# A minibinder on the leucine-rich face of NLRP1

The target is NACHT, LRR and PYD domains-containing protein 1, from Durocryptodira.

Target sequence: MPFQSVEFSKNQISELSLKWCRVTAAACGDLTGLLITSQSLTEMDLGGNDLGDDGVRWALCVGLKRPYCKLQKLELESCRVTAAACGDLAAVLTTSQSLTELNLAFNSVGDSGARLLCEGLKHPNCKLQKLNLKYVSITEEMRAELDAVKDRKPDLVIQIR

Starting binder: MPRFESFDDRFQARFRINGKTISFADKNGNPELLQLAFFATDEAEFIRLLIQFLIRLELRSRQ

Here is the predicted structure of the unmutated complex.
Amino acid sequence: MPFQSVEFSKNQISELSLKWCRVTAAACGDLTGLLITSQSLTEMDLGGNDLGDDGVRWALCVGLKRPYCKLQKLELESCRVTAAACGDLAAVLTTSQSLTELNLAFNSVGDSGARLLCEGLKHPNCKLQKLNLKYVSITEEMRAELDAVKDRKPDLVIQIR
Amino acid sequence: MPRFESFDDRFQARFRINGKTISFADKNGNPELLQLAFFATDEAEFIRLLIQFLIRLELRSRQ
């Protein structure tokens, strides 16, 4: 079939991958619009794009905190995220009713960023089941703090090694 | 003035809609996606046009 006849009048967009697509902070505003509008989008992969803290804080996190947002999986691997965005990401962890997987691998968030995320993970409203923090520039002390969260939440998987 | 093909990098944007995965790299792809590539002057503009197209699809589905 030269083009699959997808009926665009009854659309359920479920997954979007823009990995390595030169998505900028400016495009994150449009992504927020999609997050707010979509009733079906559950997975988004933005890995390998230079979003920076501003794209994450002022666009993505705003959309993710909206009660109507149904996103379940967000991949932000290697997106130039630092501790500056981790407070807003932690707020997403405490407010989102849908987000169960977050990948922040290869972002230098440091101990201060990881500590903010750790506080979000401990919140009773946090529904996250999987957090990827591999290669995020944290100390062994911070790794031990994150491992201790697993004792309180045995179904939570935190990848830190 | 289709300029998108001049990127020469493997463009890996894809989305799943109505149970089907649609990739920009599929040269037999969606005519509406080809139109976006025709008007975009670079990859960043194409990405914004694509996201806006997806928003329109979501709004259209509510009619």

Every structure here is a model, and every verdict on binding is a computed prediction that no experiment has checked.

## The second helix, facing Ser38 and Arg22

Trial 1 took the starting design as the baseline and made two edits on the binder's second helix, F53H and E58D. Phe53 had only grazed the target's Phe8. Glu58 had done more, resting on the target's Ile13 and Ser38 and hydrogen bonding to Ser38 and Ser40. Pause here, as at each trial, and guess.

The variant came out far behind in the prediction, so the baseline stayed. His53 held no steady contact. Asp58 kept Ser38 but lost Ser40 and Ile13. Aspartate has the same charge as glutamate on a shorter side chain, so reach may be part of the problem, though the two edits can't be separated.

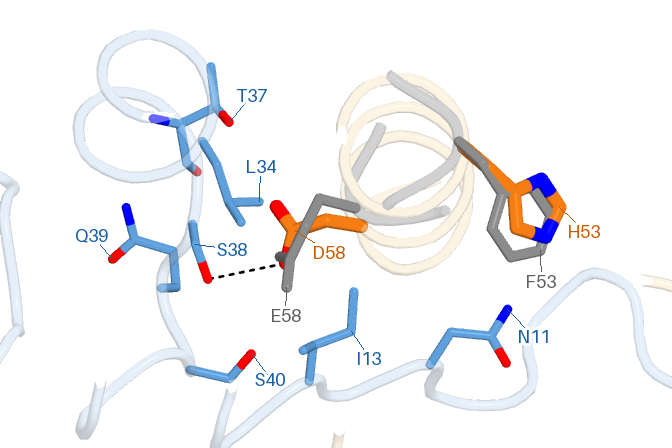
Close-up of F53H and E58D near the target's Ile13, Ser38 and Ser40, with the old side chains gray, the new ones orange and the target's residues blue. Throughout, dashed lines are the polar contacts of just the one model drawn; the text goes by what most predictions agree on, which may be fewer bonds.

Trial 2 combined Q12L, on the first strand, with E43F, Q52G and R60Y, all on the second helix. Glu43 had packed against the target's Cys21 and Arg22 and formed a salt bridge with Arg22. The others had made only light contact: Gln12 with Ser17, Lys19 and Cys21, Gln52 with Asp30, and Arg60 with Phe8.

In the prediction this one came out plainly behind, and the baseline was unchanged. Phe43 still covered Cys21 and Arg22, but the other three new residues held nothing steady. A likely cost is charge, since phenylalanine can't form a salt bridge with the target's arginine.

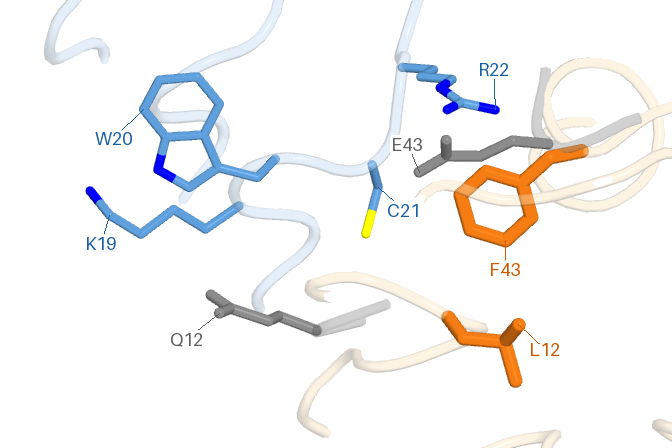
Close-up of Q12L and E43F near the target's Lys19, Cys21 and Arg22.

## The loop at position 18 and its neighbors

Trial 3 paired N18G with E43P. Asn18 sits in the loop after the binder's first strand. Its side chain had hydrogen bonded to the backbone of the target's Glu7, Lys10 and Gln12, and its own backbone had paired with that of Gln12. Glu43 still had its salt bridge to Arg22.

The pair came out plainly behind in the prediction and was set aside. Gly18 now only brushed Asn11 and Gln12, while Pro43 leaned on Arg22 without the salt bridge. Losing the negative charge beside Arg22 may again have hurt, but N18G clouds the comparison.

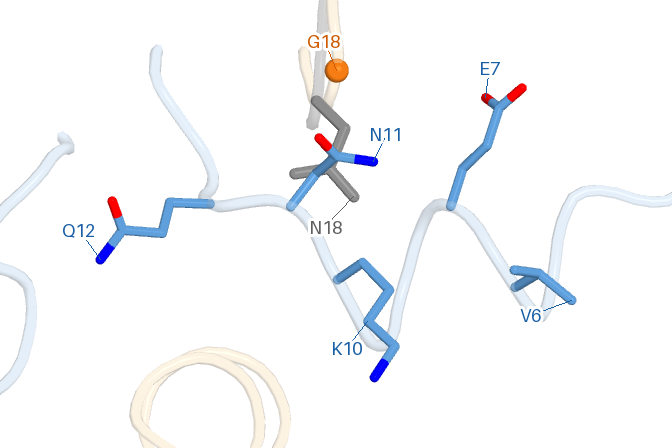
Close-up of N18G near the target's Glu7, Lys10 and Gln12.

Trial 4 edited the same loop residue differently, N18S, and added L57H on the second helix. Leu57 had packed against the target's Phe8 and Asn11, and its backbone had hydrogen bonded to Asn11.

Far behind was the prediction's verdict, and the baseline held. The model settled on no reliable placement for this variant, so there are no new contacts to read. One possible reason is that histidine is more polar than leucine, a poor trade beside Phe8.

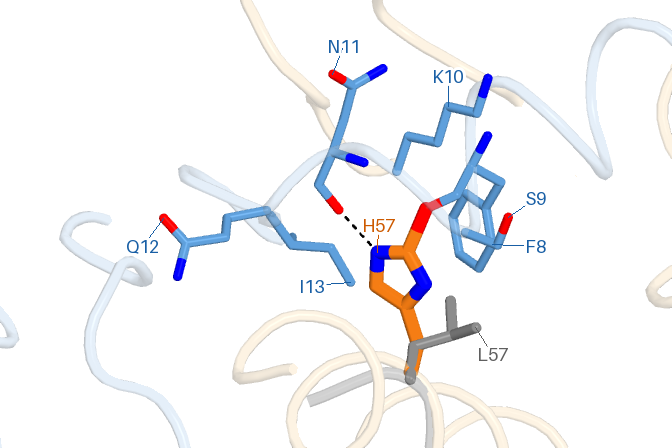
Close-up of L57H near the target's Phe8, Asn11 and Ile13.

Trial 5 brought four edits: I17Q on the first strand, and R48M, I51Y and R60Y on the second helix. Ile17 had nestled against the target's Phe8, Asn11 and Ile13. Arg48 had packed on Ala27 and formed a salt bridge with Asp30. Ile51 had covered Leu18, Asp30 and Leu31, and Arg60 had just met Phe8.

This variant, too, came out far behind in the prediction and was not carried forward. Its pose was too uncertain to interpret. Glutamine is polar where isoleucine had been greasy, which may have counted against it, but four edits share the result.

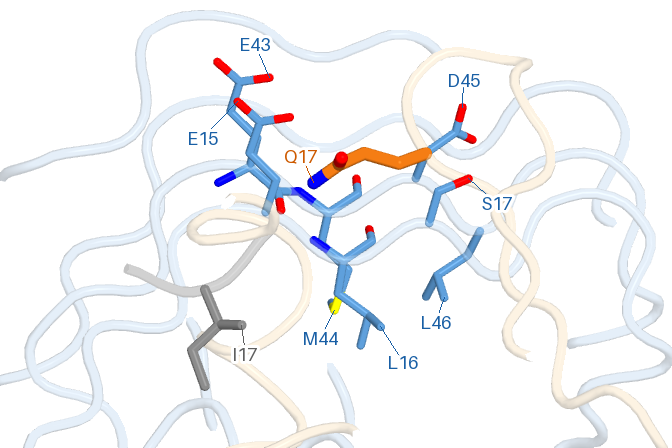
Close-up of I17Q, with the variant laid onto the earlier design's pose and the target's Glu15, Leu16 and Ser17 among the residues drawn.

## The first strand, alongside Glu15

Trial 6 made four edits: A13L and R16K on the first strand, N18G in the loop, and Q52R on the second helix. Ala13 had skimmed the target's Ser17, Leu18 and Cys21. Arg16 had paired backbone to backbone with Ser14 and Glu15 and packed on Glu15. Asn18 had its hydrogen bonds to Glu7, Lys10 and Gln12, and Gln52 had lightly touched Asp30.

The set came out ahead in the prediction and became the new baseline. Leu13 packed on Leu18 and Cys21. Lys16 kept its backbone pairing and gained a salt bridge with Glu15. Gly18 gave up the side-chain hydrogen bonds but kept the backbone link to Gln12, and Arg52 formed a salt bridge with Asp30. Positive charge beside the target's acidic residues probably helped, though no single edit can claim the gain.

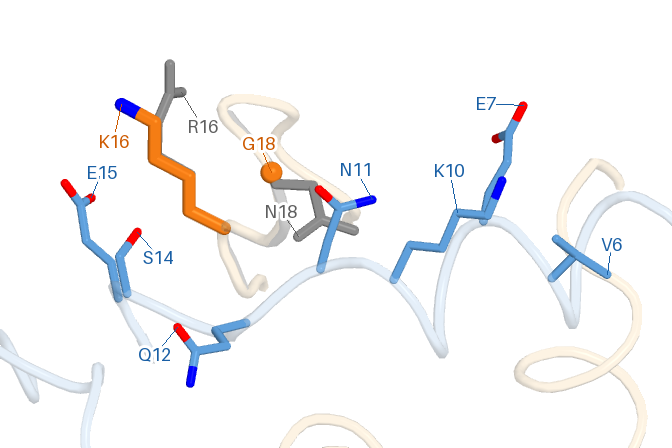
Close-up of R16K and N18G near the target's Glu7, Gln12, Ser14 and Glu15.

Trial 7 started from that design with K16E on the first strand, E32D on the first helix, and E58D and S61G on the second. Lys16 had the salt bridge to Glu15. Glu32 had packed on the target's Phe8. Glu58 had rested on Ile13 and Ser38, with hydrogen bonds to the backbone of Ile13 and to Ser38 and Ser40. Ser61 had only skirted Ser9, Asn11 and Gln12.

The outcome was far behind in the prediction, and the baseline stood. No trustworthy pose emerged. K16E sets a negative charge where a positive one had faced the target's Glu15, so repulsion is a fair suspicion.

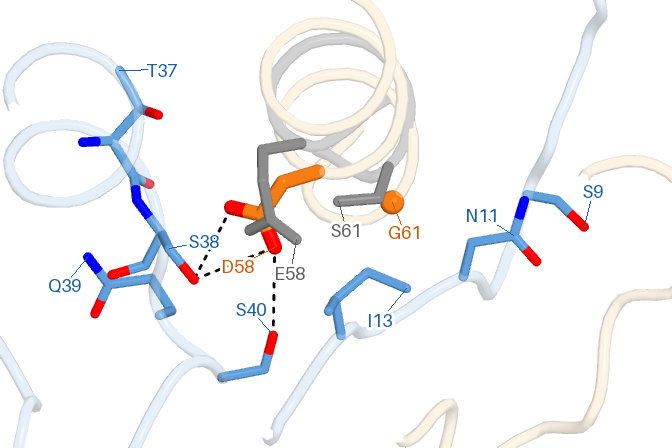
Close-up of E58D and S61G near the target's Asn11, Ile13, Ser38 and Ser40.

## The second strand and Phe8

Trial 8 tried R10K, in the loop before the first strand, with I22W on the second strand. Arg10 had packed against the target's Trp20, and Ile22 had barely reached Phe8.

It came out plainly behind in the prediction, leaving the baseline in place. Yet Lys10 still packed on Trp20, and Trp22 now packed on Phe8. The contacts at the edited positions therefore don't explain the result. Elsewhere, the binder's Phe4 and Leu13 both lost their packing on Cys21.

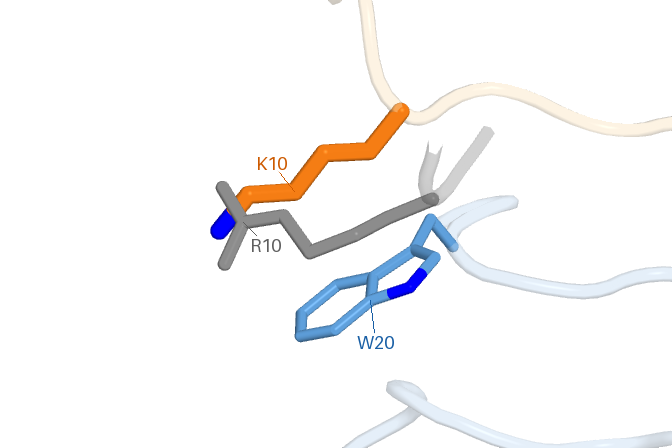
Close-up of R10K near the target's Trp20.

Trial 9 trimmed two greasy residues, I17V on the first strand and L57V on the second helix. Ile17 had packed on the target's Phe8, Asn11 and Ile13, and Leu57 on Phe8.

This pair came out ahead in the prediction and became the baseline. Val17 kept its old partners and added Glu7, while Val57 now met Phe3, Phe8 and Ile13. Valine is smaller but still greasy, so both may simply have fitted more snugly. Which edit mattered more is unknown.

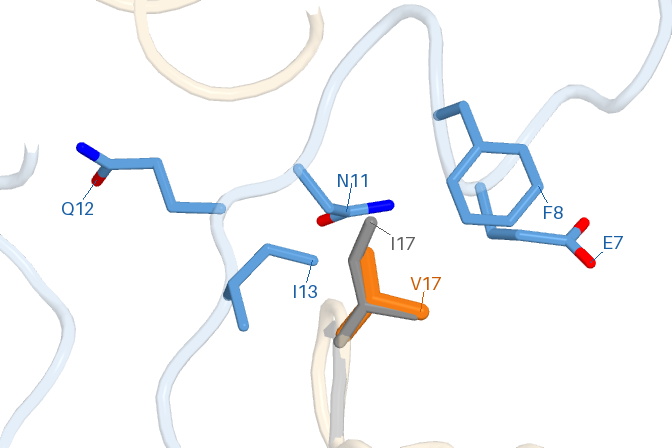
Close-up of I17V near the target's Glu7, Phe8, Asn11 and Ile13.

## The strand edge and the loop at Trp20

Trial 10 edited the binder in four places: L13N and R14E on the first strand, P31V on the first helix and I55L on the second. Leu13 had packed on the target's Leu18 and Cys21. Arg14 had paired with Ser17 through its backbone, Pro31 had packed on Gln4, and Ile55 had covered Gly33 and Leu34.

The prediction put it far behind, and nothing was carried forward. The pose could not be trusted. Polar asparagine is a doubtful replacement for leucine beside Leu18, but that is only one candidate among four.

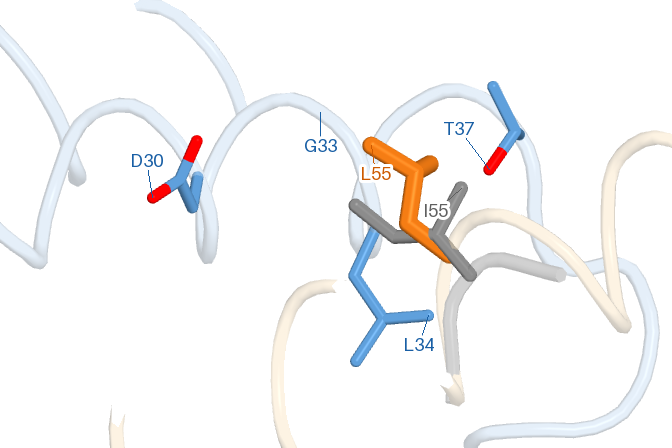
Close-up of I55L near the target's Gly33, Leu34 and Thr37.

Trial 11 joined R10V and G18L, both in loops, with A44K and R62M on the second helix. Arg10 had packed on the target's Trp20, and Gly18 had its backbone link to Gln12. Ala44 had hardly met Arg22 and Thr24. Arg62 had packed on Tyr68 and hydrogen bonded to it.

Again the variant came out far behind in the prediction, and the baseline remained. Val10 and Met62 were left with only light contacts, and Leu18 lost the backbone link. Lys44 did pack on Thr24. Methionine is a much weaker hydrogen bonder than arginine, which may explain part of the loss.

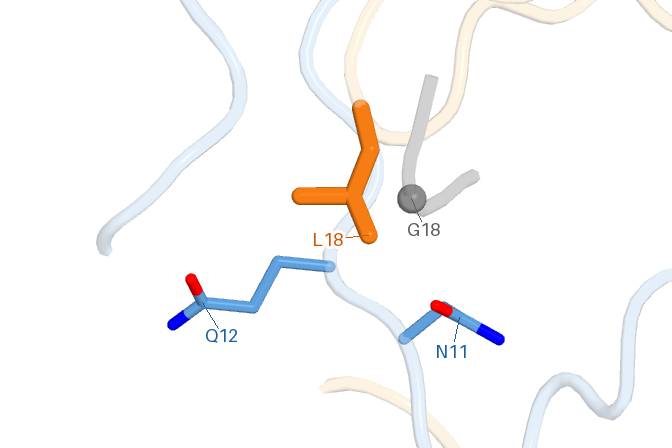
Close-up of G18L near the target's Asn11 and Gln12.

Trial 12 made two edits, R10F in the loop and K16V on the first strand. Arg10 had its place on Trp20, and Lys16 had its backbone pairing with the target's Ser14 and Glu15 plus the salt bridge to Glu15.

Its result was far behind in the prediction, so the baseline stayed. Phe10 moved to Cys21, where the binder's Phe11 then lost its packing. Val16 kept the backbone pairing but not the salt bridge. Valine has no charge to offer Glu15, a plausible cost.

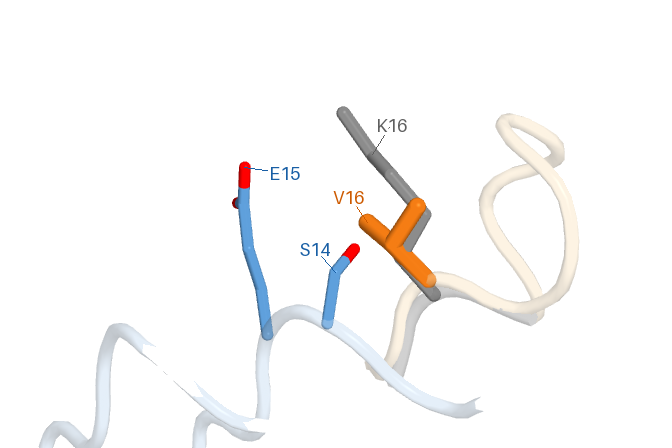
Close-up of K16V near the target's Ser14 and Glu15.

## The first helix and the end of the second

Trial 13 combined L13R on the first strand with E32A on the first helix. Leu13 had packed on Leu18 and Cys21. Glu32 had packed on the target's Phe3, Gln4, Ser5 and Phe8, with hydrogen bonds to Ser5 and to the backbone of Gln4 and Ser5.

The variant came out far behind in the prediction and was dropped. The whole pose shifted. Arg13 hydrogen bonded to the backbone of Trp20 but sat close to the like-charged Arg22, and Ala32 touched only Val6. Alanine's side chain can't hydrogen bond, so the loss at position 32 probably mattered.

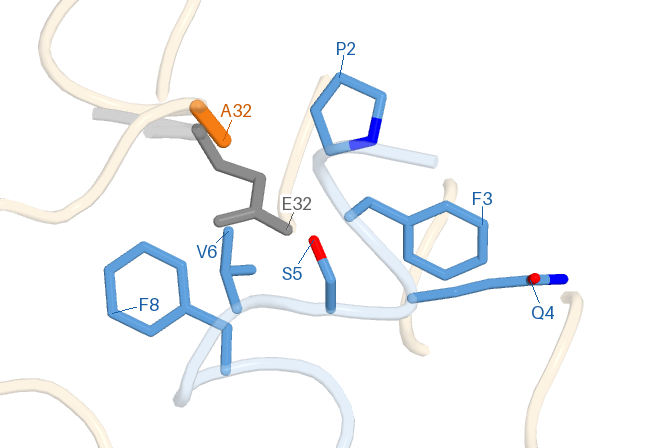
Close-up of E32A near the target's Phe3, Gln4, Ser5 and Phe8.

Trial 14 made four edits: L13A and R14E on the first strand, I22F on the second strand and I47L on the second helix. Leu13 and Ile47 had both packed on the target's Leu18 and Cys21. Arg14 had paired with Ser17 through its backbone, and Ile22 had packed on Glu7 and Phe8.

Once more the prediction came out far behind, with no change of baseline. Glu14 and Phe22 kept their contacts, and Leu47 even added Val23. Ala13, however, scarcely touched its old partners. Alanine may be too small to fill that spot.

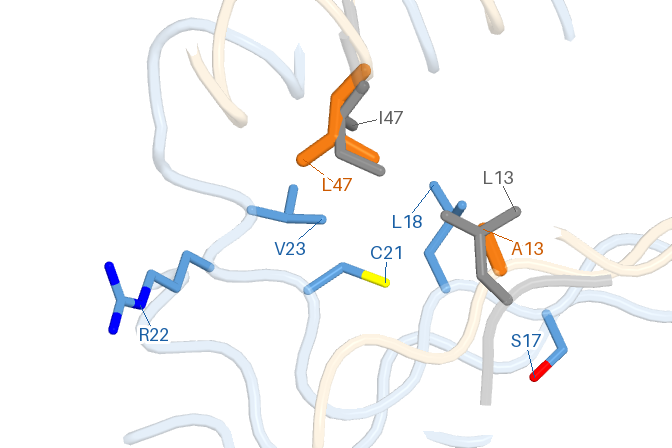
Close-up of L13A and I47L near the target's Leu18, Cys21 and Val23.

Trial 15 edited the second helix twice, R56K and L59P. Arg56 had just brushed the target's Phe3, and Leu59 had packed on Thr37.

The pair came out far behind in the prediction, and the baseline stood. Lys56 held nothing steady, Pro59 moved to Gln12, and the backbone link between the binder's Gly18 and Gln12 disappeared. Proline fits poorly inside a helix, which may be why contacts changed so widely.

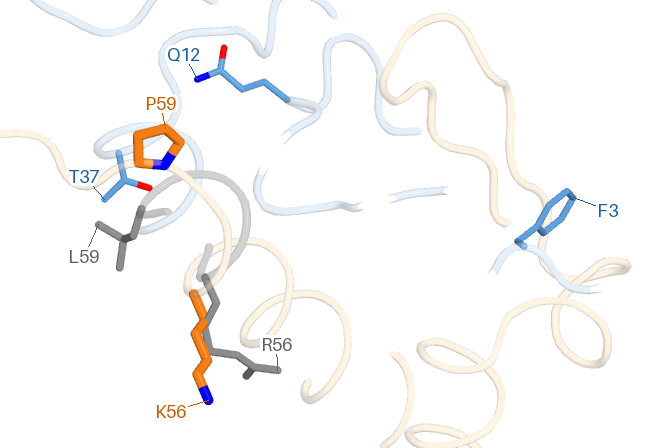
Close-up of R56K and L59P near the target's Phe3, Gln12 and Thr37.

Trial 16 placed I55S, R56P, E58D and L59F together on the second helix. Ile55 had packed on the target's Gly33 and Leu34, Arg56 had grazed Phe3, and Leu59 had packed on Thr37. Glu58 had packed on Gln12, Ile13 and Ser38, with its hydrogen bonds to Ile13's backbone, Ser38 and Ser40.

This set came out far behind in the prediction, and the baseline was kept. Ser55 only skimmed Lys10 and Leu34, and Asp58 lost steady contact altogether. Pro56 packed on Thr37 and Ser38, and Phe59 on Gly33. Serine is small and polar, likely a poor stand-in for isoleucine beside Leu34.

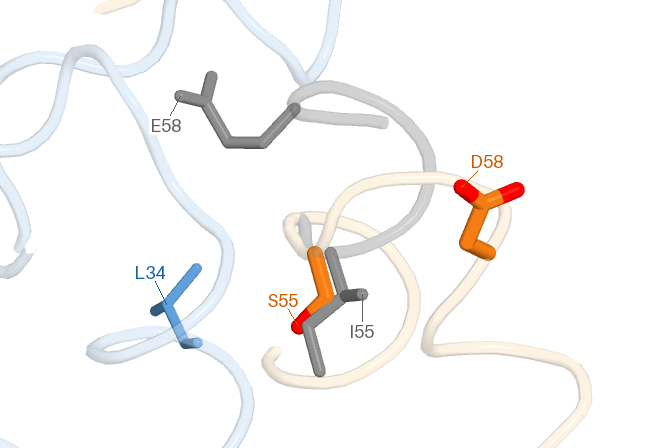
Close-up of I55S and E58D near the target's Leu34, with the old binder laid onto the new pose.

## The best design

The best design overall was the one from trial 9, which came out ahead of the start in the prediction. It carries A13L, R16K, I17V, N18G, Q52R and L57V.

Best binder: MPRFESFDDRFQLRFKVGGKTISFADKNGNPELLQLAFFATDEAEFIRLLIRFLIRVELRSRQ

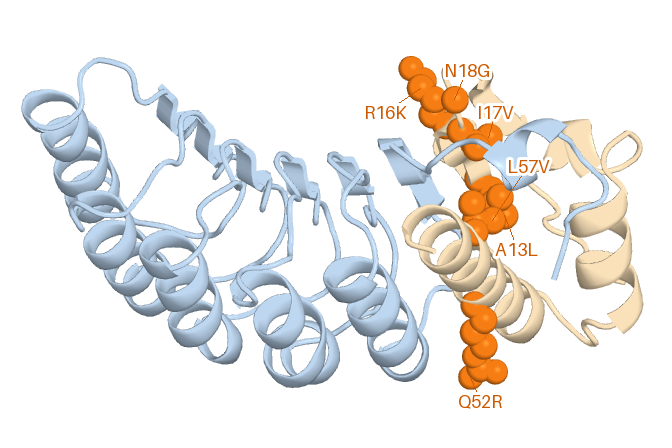
The whole final complex, with the target pale blue, the binder pale orange and the side chains that differ from the start shown as orange spheres.

## What this target wants from a binder

No edit was ever tried alone, so these lessons are what the predictions favor, not proven rules.

They favor greasy side chains facing the target's greasy patches. Valine at 17 and 57 belongs near Phe8 and Ile13, leucine at 13 near Leu18 and Cys21, and isoleucine at 55 against Leu34. Polar replacements at these positions appeared only in variants that fell behind, as did alanine at 13.

They favor positive charge beside the target's acids: lysine at 16 for Glu15, and arginine at 48 and 52 for Asp30. Avoid glutamate or valine at 16.

Glutamate suits positions 32 and 58, where it hydrogen bonds to the target. Aspartate at either position, and alanine at 32, came only with losses. At 43 the case for glutamate is weaker: replacing it accompanied two losses, but the best design's model no longer shows its contact with Arg22.

Arginine at 10 packs on Trp20, and lysine, valine and phenylalanine there all came in losing sets. Glycine at 18 keeps the backbone link to Gln12, although it appeared in one losing set as well as a winning one. Finally, the predictions give no support for proline at 43, 56 or 59 in the second helix.